# Mutating a minibinder against a DUF6879 domain-containing protein

A methionine in a loop of the target, a DUF6879 domain-containing protein, offers its flexible, nonpolar side chain to the strands of a 75-residue minibinder.

Target: MPVDGSSPVLLDGEEWQSYFRDFRHSAFRLEVHQTYTMPAESESLRSFLGGDSLPEGFNAAWHQTIRGHIASGRTMTRAKIARRPLTDYSRYLFEWCIPGNVAAGEDYRIVDLTDRPEAGLPDQDFWLFDDAVVVHLNYRADGTQINRELIMDPDLDTYRLWRDLALKDAVPFGEYRS

Starting binder: MSEEEKEDEKFSEEARREVEKKLKEEGLKYEQLEPYKALSPRLAEAVYNVEGKKVKAYYVRLSGRIVIKIIEKLQ

That residue is Met152, and beside it lies the acidic Asp153. A target helix presents Glu15, Ser18, Tyr19, Arg21 and Asp22, followed by a loop carrying Phe23 and Arg24. Every structure and effect on binding here is computed, not measured. Each mutant is made from the running best, initially the starting binder.

## Val60→Tyr

Q: Would Val60→Tyr be a gain or a loss for predicted binding?

A: A large loss. The binder's Val60, in strand 4, rests against target Leu150. With tyrosine, no reliable bound arrangement emerges, perhaps because the ring lacks room in these surroundings.

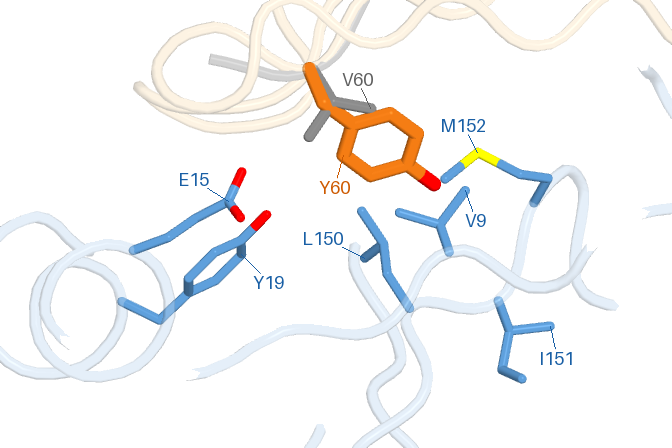
Val60→Tyr laid onto the earlier pose, with the old side chain gray, the new one orange and target residues, including Glu15 and Leu150, blue. Dashes in these pictures mark polar contacts in a single prediction; the discussion ignores those that don't recur across predictions.

## Glu4→Gln

Q: Gain, loss or neutral: which label fits Glu4→Gln?

A: Neutral, as modelled. Either side chain in helix 1 lies against target Arg24. The binder's Glu7 loses its salt bridge to that arginine at no evident cost. Glu4 stays.

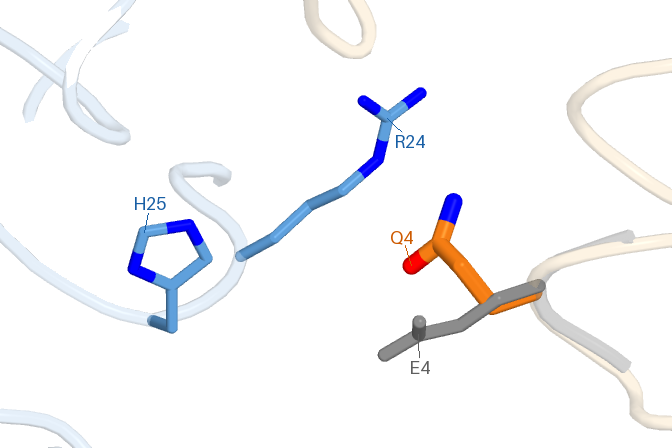
Glu4→Gln with target Arg24 and His25.

## Lys56→Ala

Q: Is the Lys56→Ala mutant predicted to bind worse than the running best?

A: Yes, far worse. Lys56, in strand 4, forms a salt bridge with target Asp153. Alanine has neither the charge nor the reach, which may be why the mutant cannot be placed with confidence.

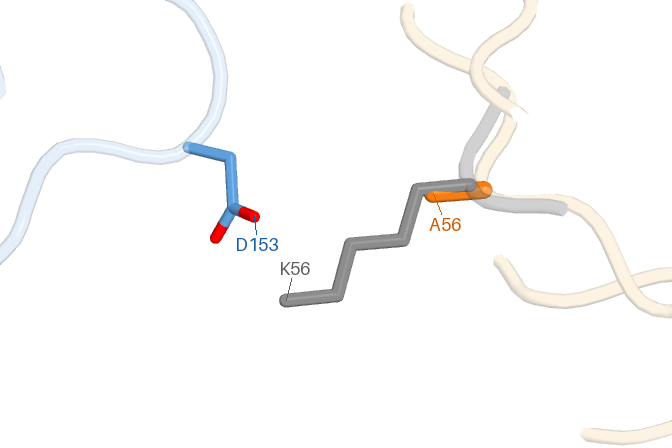
Lys56→Ala with target Asp153.

## Lys56→Arg

Q: Would Lys56→Arg help or hurt computed binding?

A: It hurts. Arginine keeps the salt bridge to target Asp153 but not lysine's packing against it, and binder Lys69 loses its hydrogen bond to the backbone of target Met152. Positive charge alone seems insufficient, and Lys56 remains.

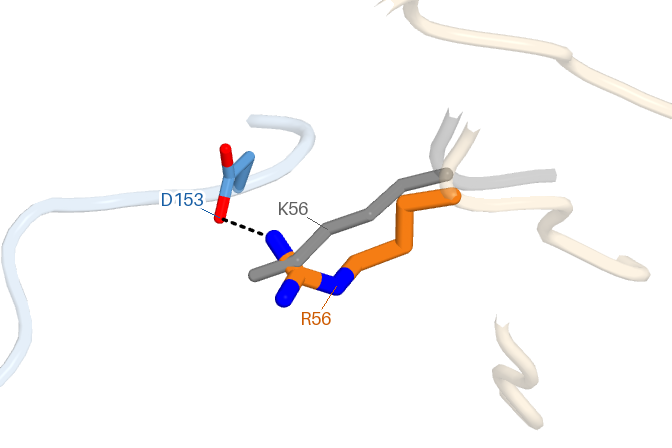
Lys56→Arg with target Asp153.

## Leu23→Ile

Q: Does Leu23→Ile count as gain, loss or neutral?

A: Neutral, by prediction. Leu23, in helix 1, only grazes target Val3, and isoleucine makes no lasting contact, so there is apparently little to lose. Leucine is retained.

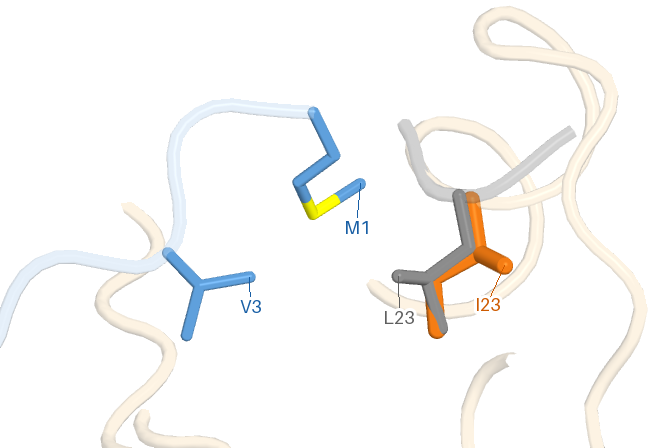
Leu23→Ile with target Met1 and Val3.

## Arg42→Phe

Q: Is Arg42→Phe expected to bind worse than the running best?

A: No, it's better, and it becomes the running best. Arg42, in a binder loop, hydrogen-bonds to target Ser18 and pairs with Asp22, but sits near the positive Arg21. Phenylalanine gives up those polar bonds, still covers Ser18, Tyr19 and Asp22, and reaches Phe23. Relief from charge repulsion may contribute, even as binder Pro41 and Leu43 shed some packing.

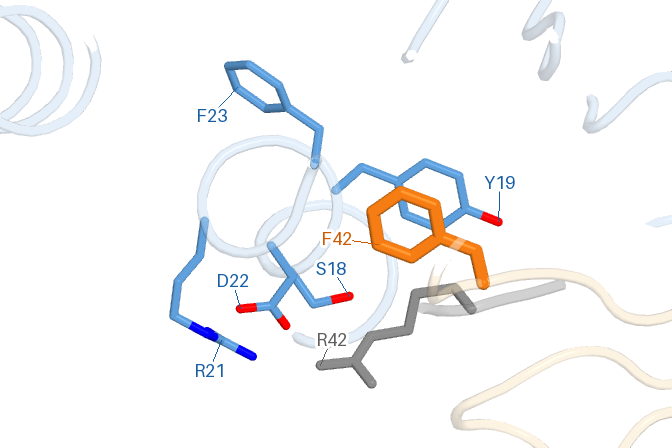
Arg42→Phe with target Ser18, Tyr19, Arg21, Asp22 and Phe23.

## Val60→Tyr alongside Phe42

Q: With Phe42 in the binder, would Val60→Tyr be a gain or a loss?

A: A large predicted loss. Replacing the valine that touches target Leu150 again leaves no dependable pose, so the altered loop does not rescue this mutation.

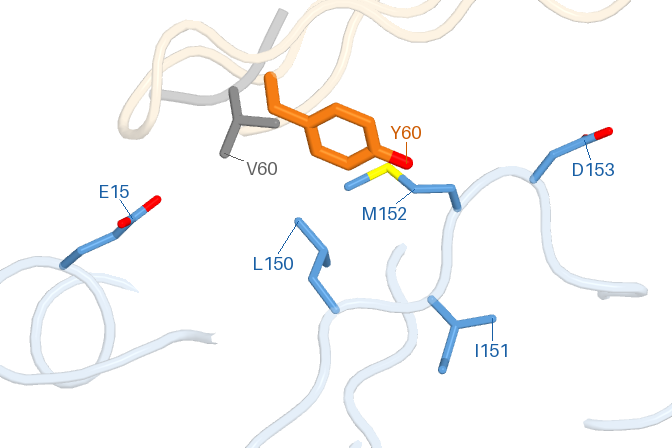
Val60→Tyr with target Glu15, Leu150 and Met152.

## Lys56→Glu

Q: How would you label Lys56→Glu: gain, loss or neutral?

A: Loss, and a large one in the model. The salt bridge to target Asp153 gives way to neighbouring negative charges, which presumably repel. Binder contacts with target Ser18 and Glu15 also disappear.

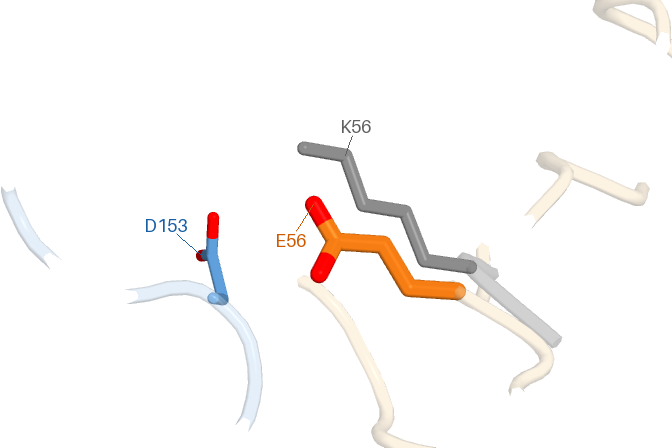
Lys56→Glu with target Asp153.

## Ile70→Glu

Q: Is predicted binding worse for Ile70→Glu than for the running best?

A: No, they're comparable. Neither residue at this strand 5 position keeps steady contact with the target. Ile70 stays.

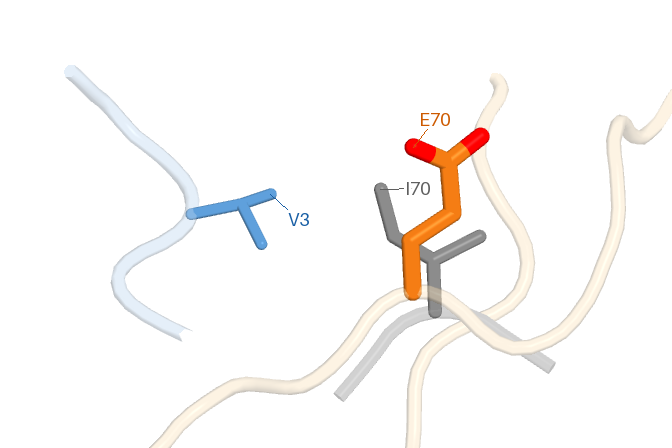
Ile70→Glu with target Val3.

## Ser40→Leu + Tyr58→His + Val60→Tyr

Q: Would Ser40→Leu + Tyr58→His + Val60→Tyr be a gain or a loss?

A: A predicted gain, and all three mutations carry forward. In strand 2, Ser40 only brushes target Asp130 and Val133, whereas leucine nestles against both, plus Tyr19 and Phe23, a largely nonpolar patch. In strand 4, His58 keeps tyrosine's contact with target Met152 but lets go of Asp153, while Tyr60 lies against Glu15 instead of Leu150.

The whole binder shifts: its Leu39 reaches target Val133, its Lys56 hydrogen-bonds to the Met152 backbone, and its Phe42 leaves Phe23. The new pose may explain why Tyr60 is now accommodated, but no single mutation can take the credit.

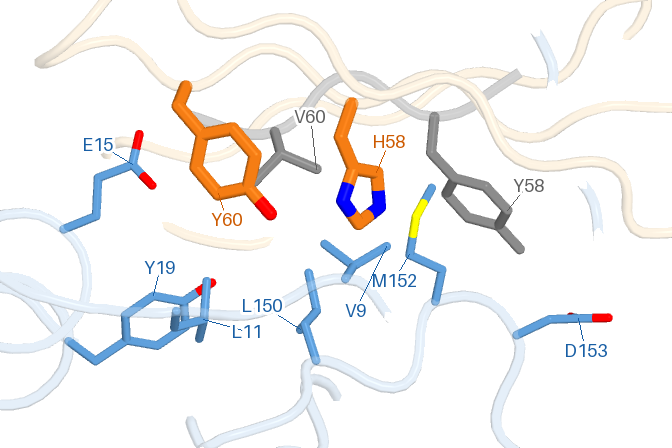
Tyr58→His and Val60→Tyr with target Glu15, Leu150, Met152 and Asp153.

## Ile70→Glu in the shifted pose

Q: In this pose, is Ile70→Glu a gain, a loss or neutral?

A: Neutral again, as computed. Ile70 now leans on target Val3 and Gly5, which glutamate merely skims. New contacts, including a hydrogen bond from binder Tyr60 to target Ser18, may compensate. The mutation is not kept.

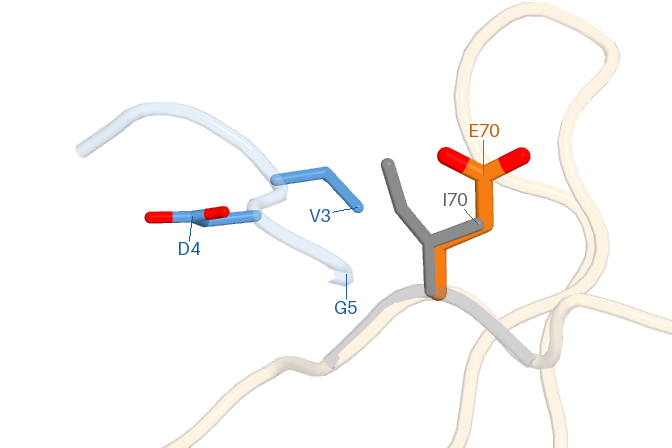
Ile70→Glu with target Val3, Asp4 and Gly5.

## Phe42→Tyr

Q: Does Phe42→Tyr fall below the running best in modelled binding?

A: Yes, far below. Tyrosine retains contact with target Asp22 but loses Ser18 and Tyr19, and binder Lys69 loses a hydrogen bond to the backbone of target Ser7. The added hydroxyl may make the ring too long to sit comfortably against the helix.

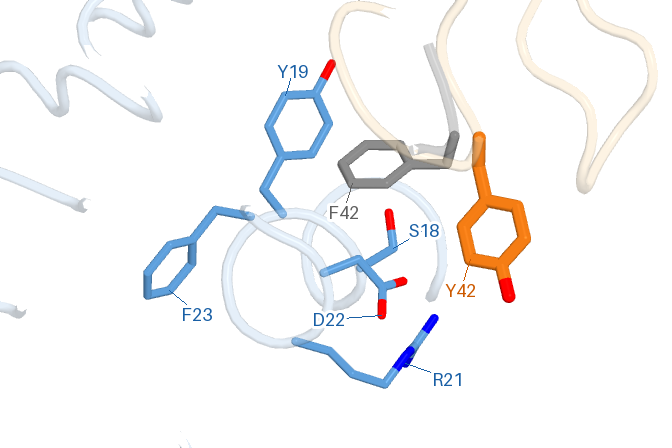
Phe42→Tyr with target Ser18, Tyr19 and Asp22.

## Phe42→Asn

Q: Would Phe42→Asn raise or lower predicted binding?

A: Neither one. Asparagine trades the ring's packing for a hydrogen bond to target Asp22, and binder Tyr60 gains one to Ser18. A ring thus appears optional here, though Phe42 stays.

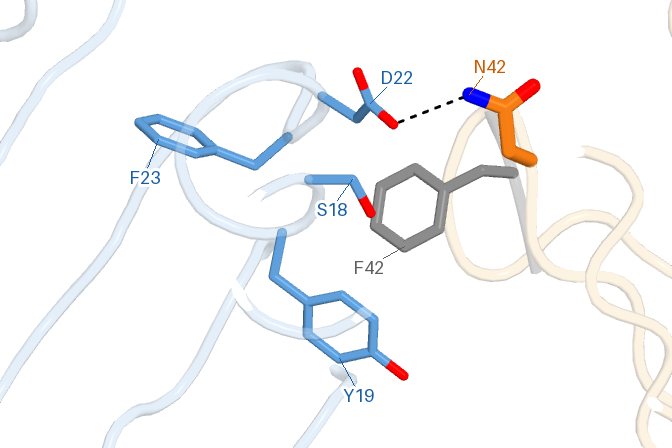
Phe42→Asn with target Ser18, Tyr19 and Asp22.

## Lys69→Gln

Q: Which describes Lys69→Gln: gain, loss or neutral?

A: Gain, by prediction, making this the running best. In strand 5, both residues hydrogen-bond to the backbone of target Ser7 and touch Met152. A positive charge is removed, but the contacts do not explain the improvement.

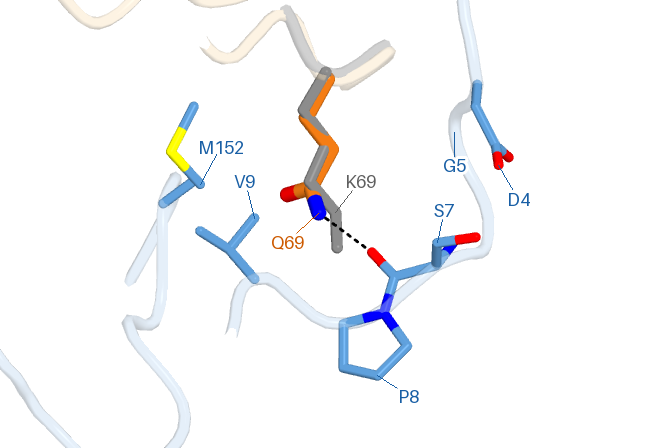
Lys69→Gln with target Ser7, Val9 and Met152.

## Leu43→Tyr

Q: Is the Leu43→Tyr mutant expected to bind worse than the running best?

A: Yes, much worse. Leu43, in strand 3, makes a nonpolar contact with target Val133. The mutant finds no convincing pose, suggesting that tyrosine is too bulky or too polar here.

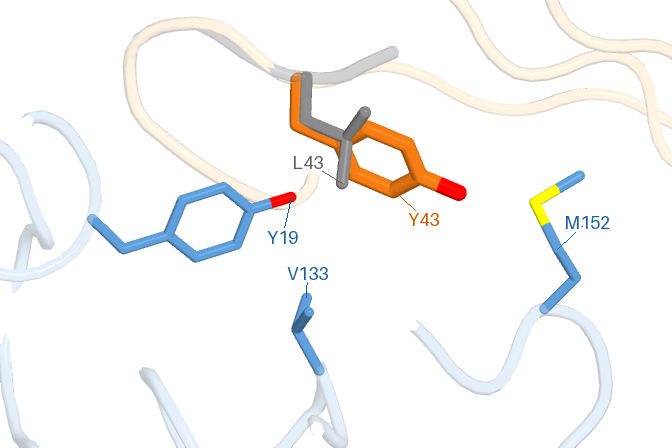
Leu43→Tyr laid onto the earlier pose, with target Tyr19, Val133 and Met152.

## Leu40→Trp

Q: Would Leu40→Trp be a gain or a loss for computed binding?

A: A large loss. Leu40 fits among target Tyr19, Phe23, Asp130 and Val133. With tryptophan the binder's placement becomes uncertain, probably because the double ring overfills that space.

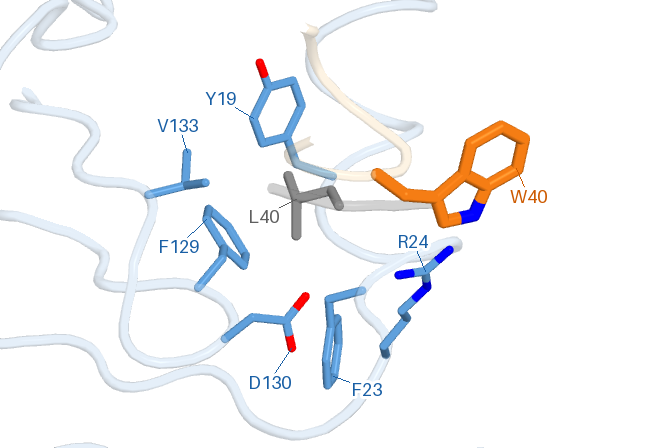
Leu40→Trp with target Tyr19, Phe23, Asp130 and Val133.

## Lys22→Leu

Q: Should Lys22→Leu be labelled gain, loss or neutral?

A: Loss, as modelled. Lys22, in helix 1, lies along target Met1, a contact leucine does not hold. Binder Glu26 also loses Met1, and Val50 loses target Val3, so the long lysine may help steady the target's N-terminus.

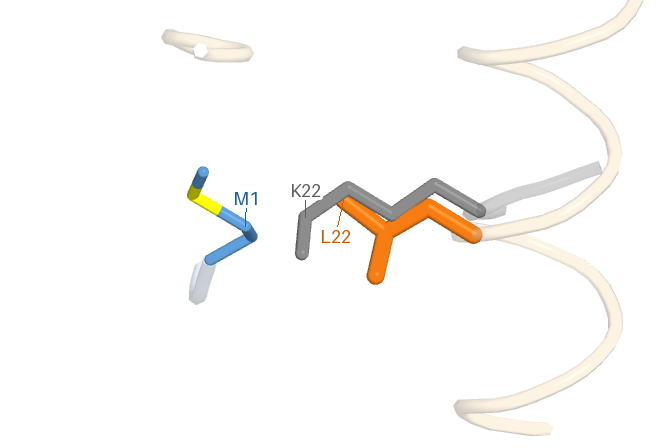
Lys22→Leu with target Met1.

## Ser40→Leu + Arg42→Phe + Tyr58→His + Val60→Tyr + Lys69→Gln

The best design overall carries these five mutations. It is predicted to bind far better than the starting binder, with a confidently modelled interface.

Final binder: MSEEEKEDEKFSEEARREVEKKLKEEGLKYEQLEPYKALLPFLAEAVYNVEGKKVKAHYYRLSGRIVIQIIEKLQ

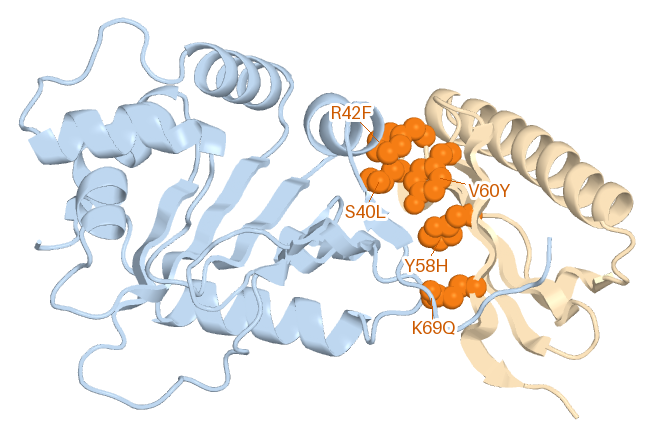
The final complex, with the target pale blue, the binder pale orange and side chains that differ from the start as orange spheres.

## What this target wants from a binder

The predictions favor medium-sized nonpolar side chains at binder positions 40 and 43: leucines that meet target Val133, with Leu40 also reaching Tyr19 and Phe23. They favor lysine at 56, paired with target Asp153, over arginine and especially over alanine or glutamate. At 42, facing the target helix, phenylalanine beats arginine, and asparagine does about as well as phenylalanine.

Beside target Met152, glutamine is preferred to lysine at 69, while at 22 lysine suits target Met1 better than leucine does. Tyrosine at 60, against target Glu15, is favored only in the company of Leu40 and His58. Positions 4, 23 and 70 tolerate the mutations tried.

The predictions argue against tryptophan at 40, tyrosine at 42 or 43, tyrosine introduced alone at 60, and giving up the salt bridge to target Asp153.